Q: What are the two sequences?

A: The target is a 10 kDa chaperonin: MKAIGNNIIITPEKVTSEKTKGGLLLVKKDREDIRYTKATIDSVSDDIKGLNKGDQIYYDRHAGNIIEIDKQHFTIIKTQDIVVVL

The starting binder is a nanobody: QVQLQESGGGLVQAGSSLRLACAATGSSISSYNVGWYRQAPGKQRGMVAIIDNKGGTLYADSVKGRFTISRDNAKNTVYLQMNSLKPEDTATYYCHAMNFPEGGGLIVLVHYWGQGTQVTVSS

Folding the sequences together gives this model.
């Protein structure tokens, strides 16, 4: 699958479960205050230079859109949604 | 083209504060995401704090509550206020700025690094 225009297809980092002091399991994905999320680039538009498949980034989680292709989910962002390239 | 110059590093005792400054010349960095990174000998360069062009911030867990990143676009400068310094904060601190300028139908990742400033925290 190939991104076009200003679009970048990414895989966000999975949320790690943590136990609390009382044994309660806390899942990071339930934390609405986490704005910036680590992700790996899956596809980069040919119009975008300096980014490659496999690069790791932080992006604005509130900006991403989820699409479904062949029963798989993908997250699409734009370059302005990238906070840093690691 | 942007040039970054770090200042404010030095040798301090544990518990002290320092304020690092990253002054940019050449062009405005108001549209850039700007960050501080640090590298101790034998370690990989690690993110410390980032301020994006919308004012949002991201901190490494090891510095949350002690360090504050801020920007002054009128002075074309980004600051790192470092409070309650610990010996493990000893490192070379680098300023980094990045943007995605558009030209000729392309969007190109551009980023700049400063030369670094040494922070040494003695116990």
């Amino acid at each position: 699958m190939k991104a076009i225009g200003n679009n970048i297809i990414i895989t966000p980092e999975k949320v790690t479960s943590e136990k609390t002091k009382g044994g309660l399991l806390l899942v990071k994905k339930d934390r609405e205050d986490i704005r910036y999320t680590k992700a790996t680039i899956d596809s980069v538009s040919d119009d975008i230079k300096g980014l490659n498949k496999g690069d790791q980034i932080y992006y604005d989680r509130h900006a991403g859109n989820i699409i479904e292709i062949d029963k798989q989910h993908f997250t699409i962002i734009k370059t302005q949604d990238i906070v840093v390239v690691l | 083209q942007v040039q970054l110059q770090e200042s404010g590093g030095g040798l301090v005792q544990a518990g002290s504060s320092l304020r690092l400054a990253c002054a940019a010349t050449g062009s405005s960095i108001s549209s850039y995401n700007v960050g501080w990174y640090r590298q101790a000998p034998g370690k990989q360069r690690g993110m410390v704090a980032i301020i994006d062009n919308k004012g949002g911030t991201l901190y490494a867990d090891s510095v949350k509550g002690r360090f504050t990143i801020s920007r002054d676009n009128a002075k074309n400068t980004v600051y790192l206020q470092m409070n309650s310094l610990k010996p493990e904060d000893t490192a070379t601190y680098y300023c980094h700025a990045m943007n995605f300028p558009e030209g000729g139908g392309l969007i190109v990742l551009v980023h700049y690094w400063g030369q670094g400033t040494q922070v040494t925290v003695s116990s």

Numbering runs sequentially along each chain, without an antibody scheme. All structures and binding outcomes here are computed rather than measured.

Q: Where does the nanobody sit?

A: CDR1, CDR2 and part of CDR3 cover the target's C-terminal stretch, I82 to V85, and its nearby Y36 and Y58. Further along CDR3, binder I107 and L109 form backbone hydrogen bonds with the target loop around D47 and K49.

Q: Quick check on D52→P + L58→V: predicted gain, loss, or wash?

A: Loss. In CDR2, D52 hydrogen-bonds to target Y36, while L58 rests against target Y36 and Y58. Proline cannot make that bond and valine has less reach, so either could explain why this candidate finds no reliable placement.

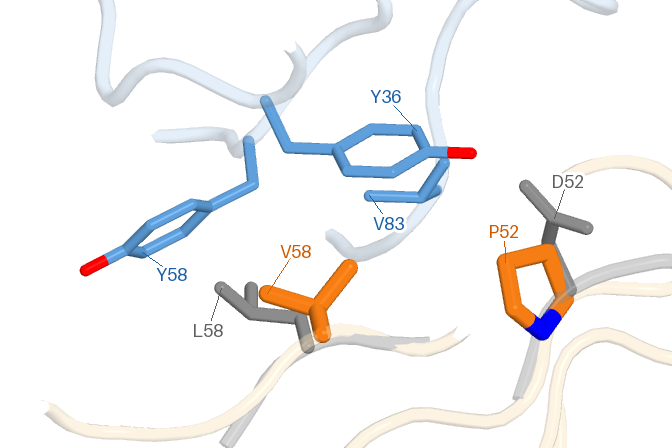
D52→P + L58→V near target Y36, Y58 and V83, with old side chains gray, new ones orange and target residues blue. Dashes in these pictures mark polar contacts in a single prediction; some don't hold up in repeat predictions, and the text doesn't count them.

Q: Is D52→N alone predicted to bind more strongly?

A: No, far more weakly, with no dependable binding position. Asparagine keeps aspartate's shape but drops its charge, perhaps weakening the bond to target Y36.

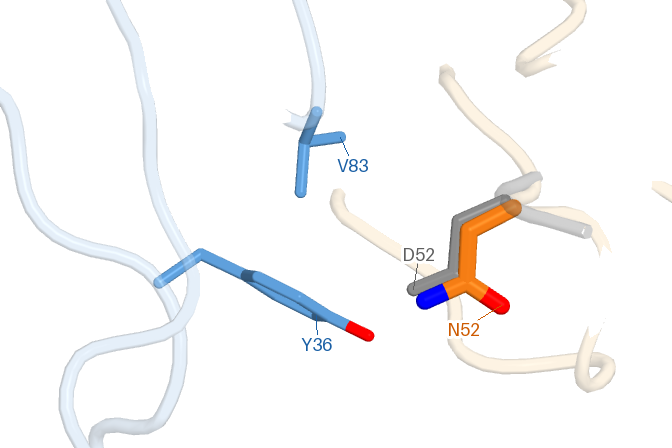
D52→N overlaid on the earlier design's pose, near target Y36 and V83.

Q: Is I107→R expected to bind worse than the current lead?

A: Yes, far worse. This CDR3 isoleucine nestles among target N6, I48 and T79. A long, charged arginine probably fits poorly there, though the model cannot place the candidate convincingly.

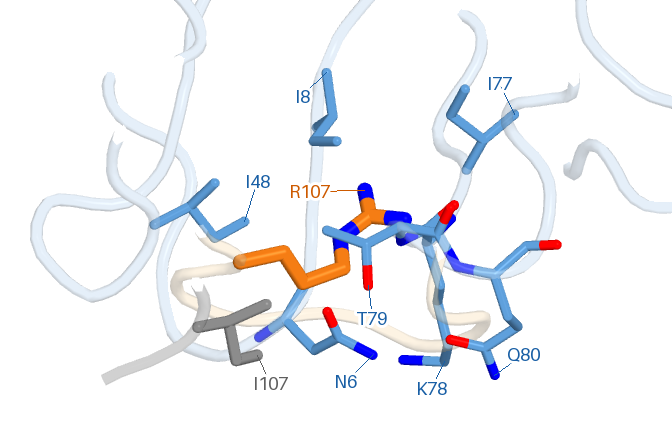
I107→R overlaid on the earlier design's pose, near target N6, I48 and T79.

Q: H96→D + M98→V + G105→A: predicted gain, loss, or wash?

A: A large loss, with uncertain docking. In CDR3, M98 lies against target V84 and V85, G105 grazes target D47, and H96 has no lasting contact. Valine may be too short, but the changes cannot be separated.

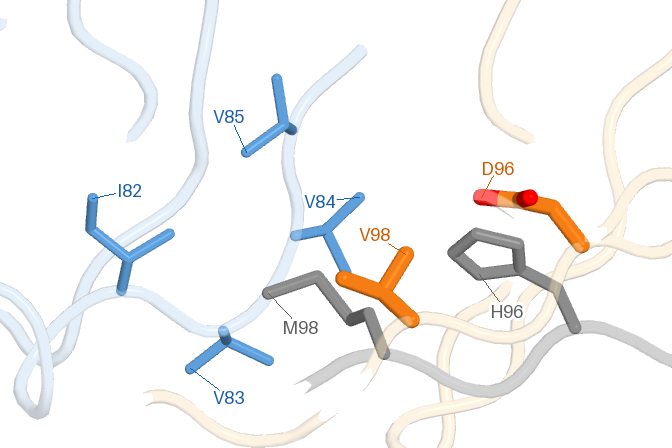
H96→D and M98→V near target I82 to V85.

Q: Is D52→T + M98→Q + L106→K predicted to bind more strongly?

A: Yes, and it becomes the current lead. T52 trades the bond to target Y36 for contact with V83, so a charge at 52 is not essential. Q98 keeps methionine's contacts, and its amide hydrogen-bonds to the target's V85 backbone. In CDR3, K106 stays against target D47 and K49, adding a salt bridge to D47 despite K49's like charge. Binder L109 gains contact with target V85, while N33 stops pressing against target V83. Credit belongs to the set.

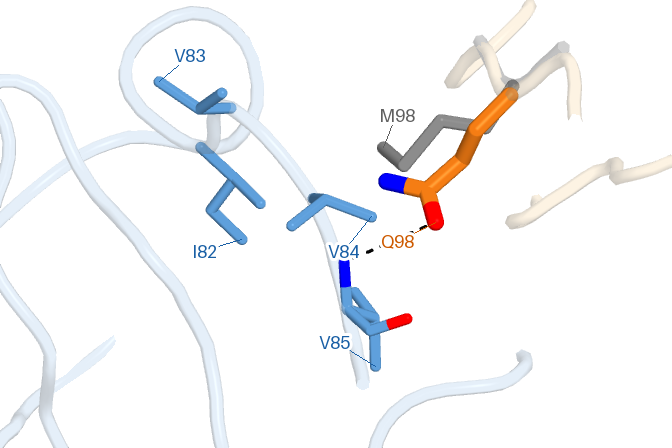
M98→Q beside target I82 to V85.

Q: Is F100→Y + G105→D + I107→W expected to be worse than the current lead?

A: Yes, far worse, with no trustworthy placement. CDR3's F100 sits among target L51, T79, I82 and V85, mostly greasy surroundings for a new hydroxyl. Tryptophan may crowd I107's spot, and D105 may repel target D47.

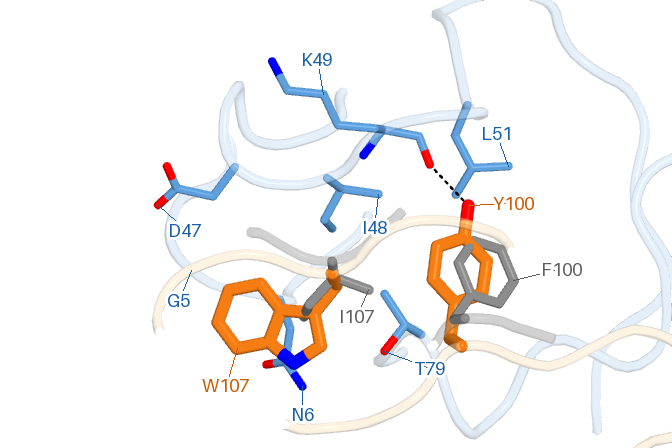
F100→Y + I107→W near target N6, I48, L51 and T79.

Q: H111→N: predicted gain, loss, or wash?

A: Gain, so it joins the current lead. Neither residue at this CDR3 position touches the target consistently, so contacts do not explain the result.

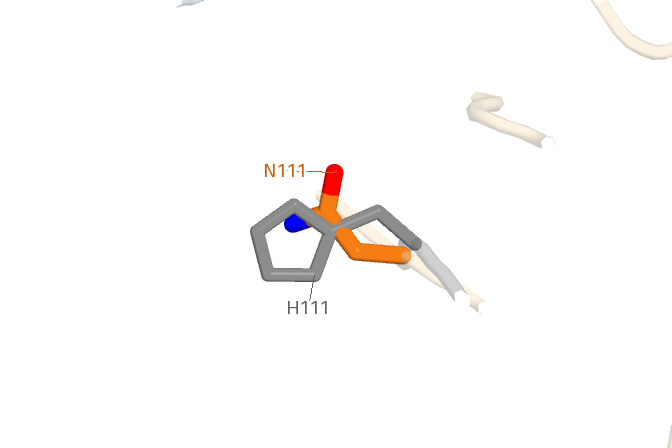
H111→N, with no target residue close enough to draw.

Q: Is N33→D + K106→Q predicted to bind more strongly?

A: No, far more weakly, and its position is unresolved. CDR1's N33 hydrogen-bonds to the backbone of target I82 and V83. Aspartate lacks the amide's donor group, and glutamine cannot keep the salt bridge to target D47. Either loss could matter.

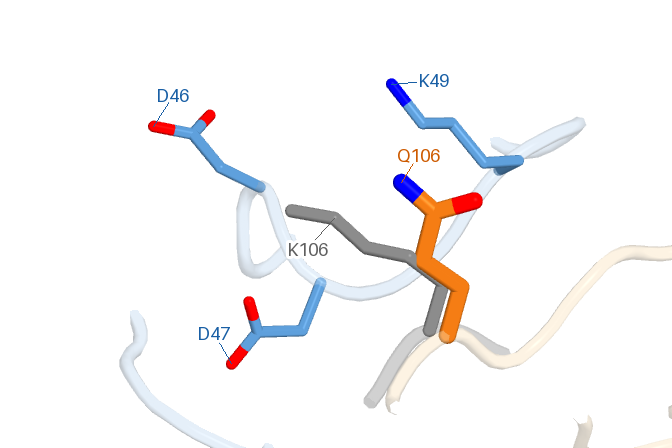
K106→Q near target D46, D47 and K49.

Q: Is N33→W expected to be worse than the current lead?

A: Yes, far worse, again without a credible fit. A bulky ring probably cannot reproduce the small amide's bonds to the target backbone.

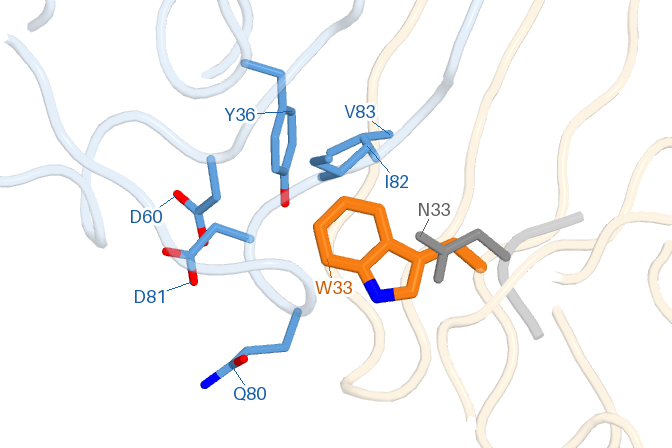
N33→W near target Y36, I82 and V83.

Q: T52→K + T57→W: predicted gain, loss, or wash?

A: A large loss. K52 keeps contact with target V83 and reaches Y36. CDR2's W57 only brushes target Y36, as threonine does, plus E32. Lysine's charge may suit that hydrophobic patch poorly, but the contacts give no clear cause.

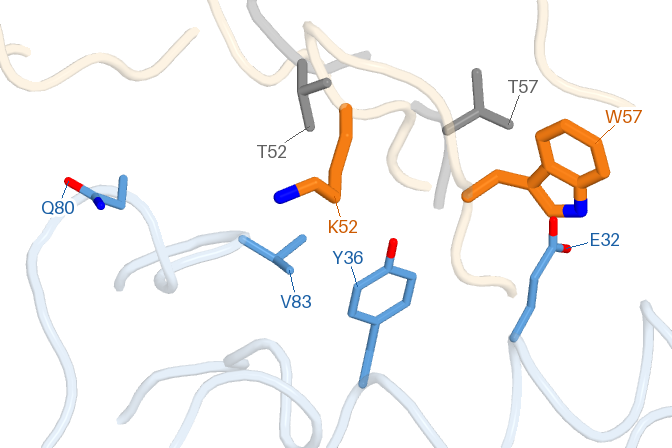
T52→K + T57→W near target E32, Y36 and V83.

Q: Is P101→V + G103→E predicted to bind more strongly?

A: Yes, and both carry forward. Neither CDR3 position holds a target contact before or after, while binder F100 loses touch with target V85 and I107 with target T79. Replacing proline and glycine may reshape the loop, but the contacts leave the gain unexplained.

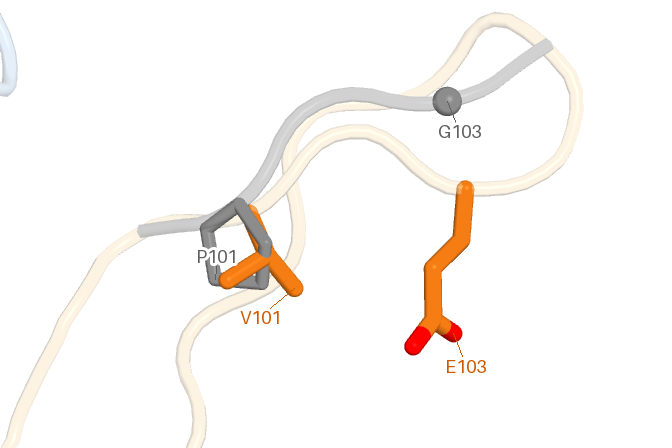
P101→V + G103→E, with no target residue close enough to draw.

Q: Is G56→M + K106→H expected to be worse than the current lead?

A: Yes, worse. CDR2's G56 only skims target Y36, whereas methionine leans on Y36 and R35. However, the shorter, mostly neutral H106 touches only target K49, and losing the D47 salt bridge plausibly contributes.

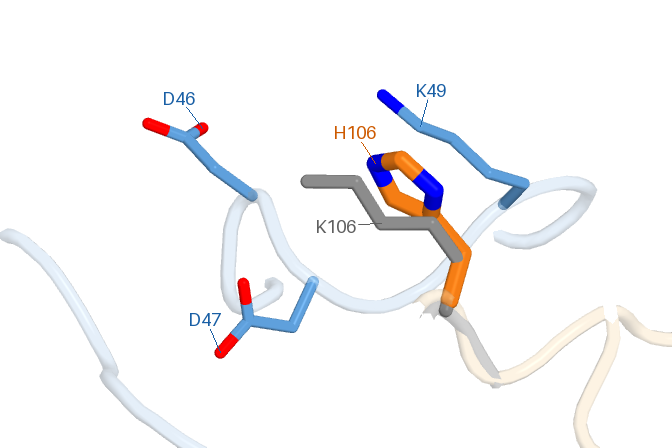
K106→H near target D46, D47 and K49.

Q: G56→L: predicted gain, loss, or wash?

A: Loss. Leucine settles against target Y36, but binder framework residue M47 loses contact with target Y58. A side chain at 56 may shift CDR2 or strain a turn that suits glycine.

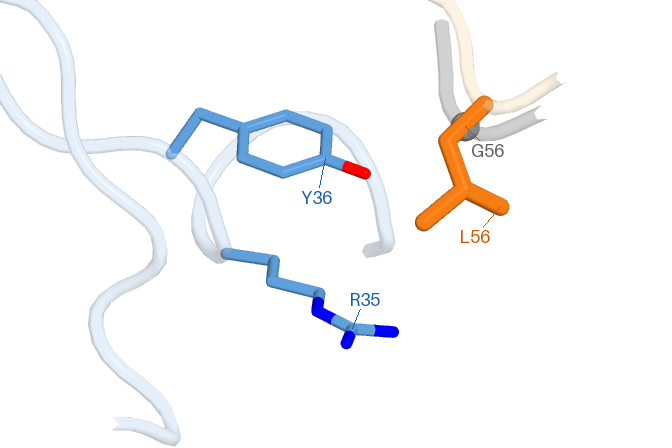
G56→L beside target R35 and Y36.

Q: Is Q98→Y predicted to bind more strongly?

A: No, far more weakly, with no convincing arrangement. A rigid ring probably cannot match glutamine's fit along target V84 and V85 while bonding to the V85 backbone.

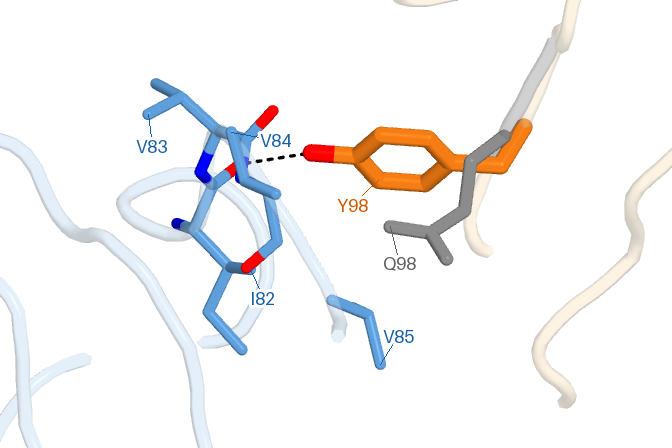
Q98→Y beside target I82 to V85.

Q: Is I50→Y + L58→F + L109→H expected to be worse than the current lead?

A: Yes, worse. In CDR2, Y50 keeps target V84 but loses V83, while F58 adds both to its tyrosine contacts. H109 preserves leucine's backbone bond to target K49 and its contact with G50 and V85, and binder I107 regains target T79. Broader contact does not help, perhaps because rings fit here less well than aliphatic chains.

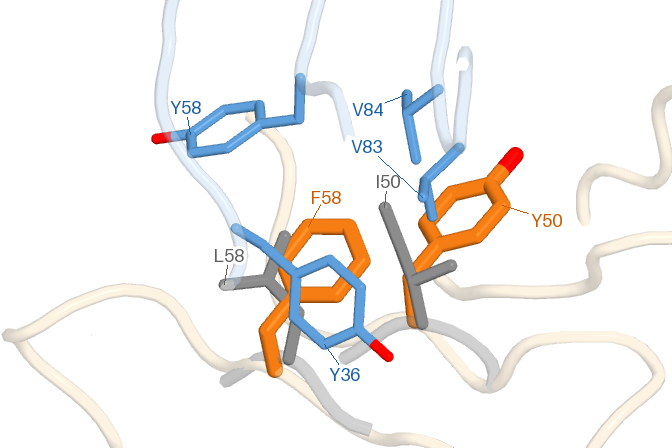
I50→Y + L58→F near target Y36, Y58, V83 and V84.

Q: N33→V + Q98→M + F100→Y: predicted gain, loss, or wash?

A: A large loss. V33 touches target V83 without asparagine's hydrogen bonds. M98 shifts to target I82 and V83, giving up the V85 bond, and Y100 loses target I82. Binder T52 picks up target Y36, but M47 and L109 lose target Y58 and V85, respectively. The missing bonds to the backbone are a likely cause.

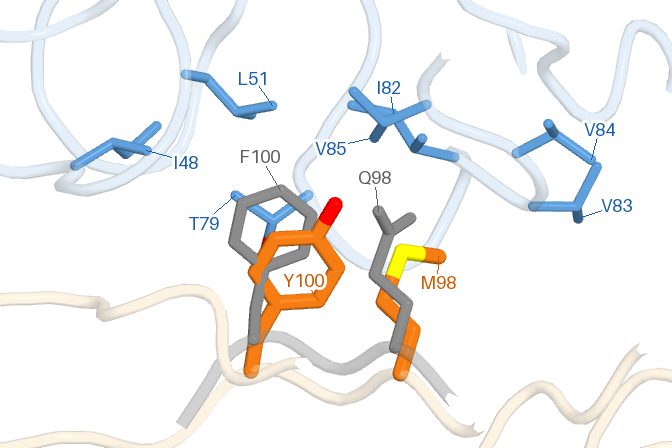
Q98→M + F100→Y near target L51, T79 and I82 to V85.

Q: Is G56→S + H96→M predicted to bind more strongly?

A: No, more weakly. Serine touches and hydrogen-bonds to target Y36, while M96 grazes target V84, as histidine now does, plus V85. Every candidate replacing G56 falls behind, suggesting glycine's flexibility matters, though only leucine is tested alone.

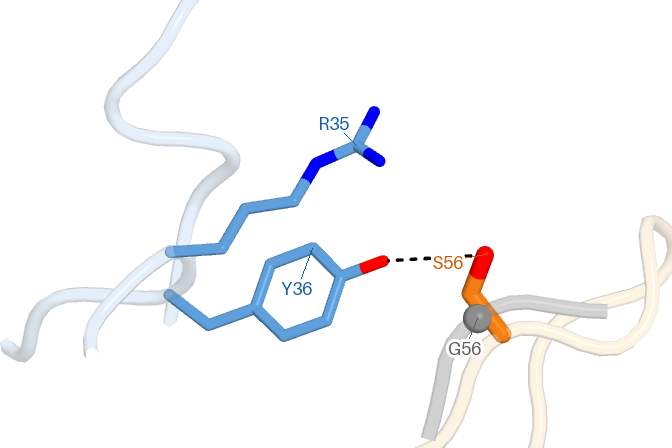
G56→S beside target R35 and Y36.

Q: Is F100→I + I107→D expected to be worse than the current lead?

A: Yes, far worse. I100 hardly reaches target L51, T79 and I82. D107 keeps its backbone bonds but loses target N6 and puts a charge against I48. The salt bridge also disappears, along with N33's bond to target I82 and I50's contact with target V83. Poorer hydrophobic filling may loosen the whole interface.

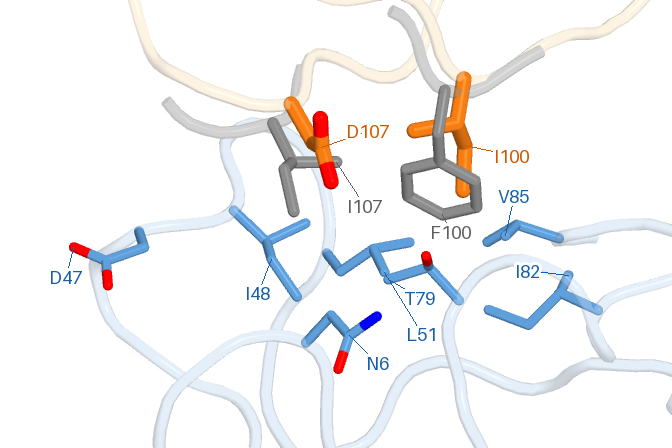
F100→I + I107→D near target N6, I48, L51, T79 and I82.

Q: Which design comes out best overall?

A: The one carrying D52→T + M98→Q + P101→V + G103→E + L106→K + H111→N: QVQLQESGGGLVQAGSSLRLACAATGSSISSYNVGWYRQAPGKQRGMVAIITNKGGTLYADSVKGRFTISRDNAKNTVYLQMNSLKPEDTATYYCHAQNFVEEGGKIVLVNYWGQGTQVTVSS

It is predicted to bind far better than the start, with moderate confidence in the interface.

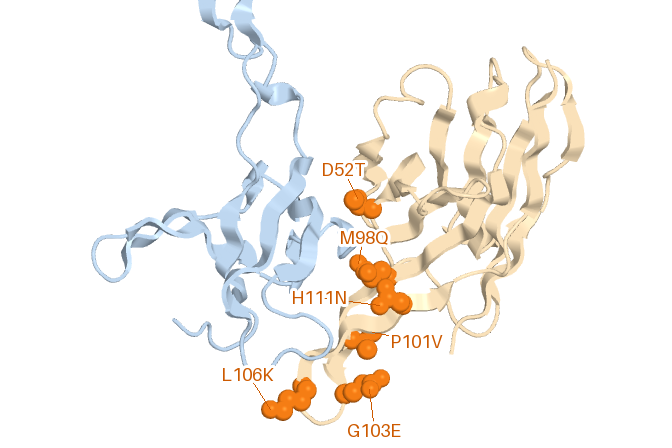
The final complex, target pale blue and binder pale orange, with side chains that differ from the start as orange spheres.

Q: What does this target want from a binder?

A: The predictions favor amides at binder 33 and 98, bonding to the target backbone at I82, V83 and V85. They favor hydrophobic cover: M47, I50 and L58 over the target's tyrosines and valines, F100 against target L51, T79 and I82, and I107 against target N6 and I48. Binder 107 and 109 pair with the target loop's backbone, with V108 alongside. The best design also has compact threonine at 52 and lysine at 106, facing target D47, although those and Q98 arrive together.

The predictions argue against large rings at 33 or 98, charge or bulk at 107, and replacing G56 or F100. Added contacts alone do not ensure a predicted gain, and CDR3 positions away from the target can still matter.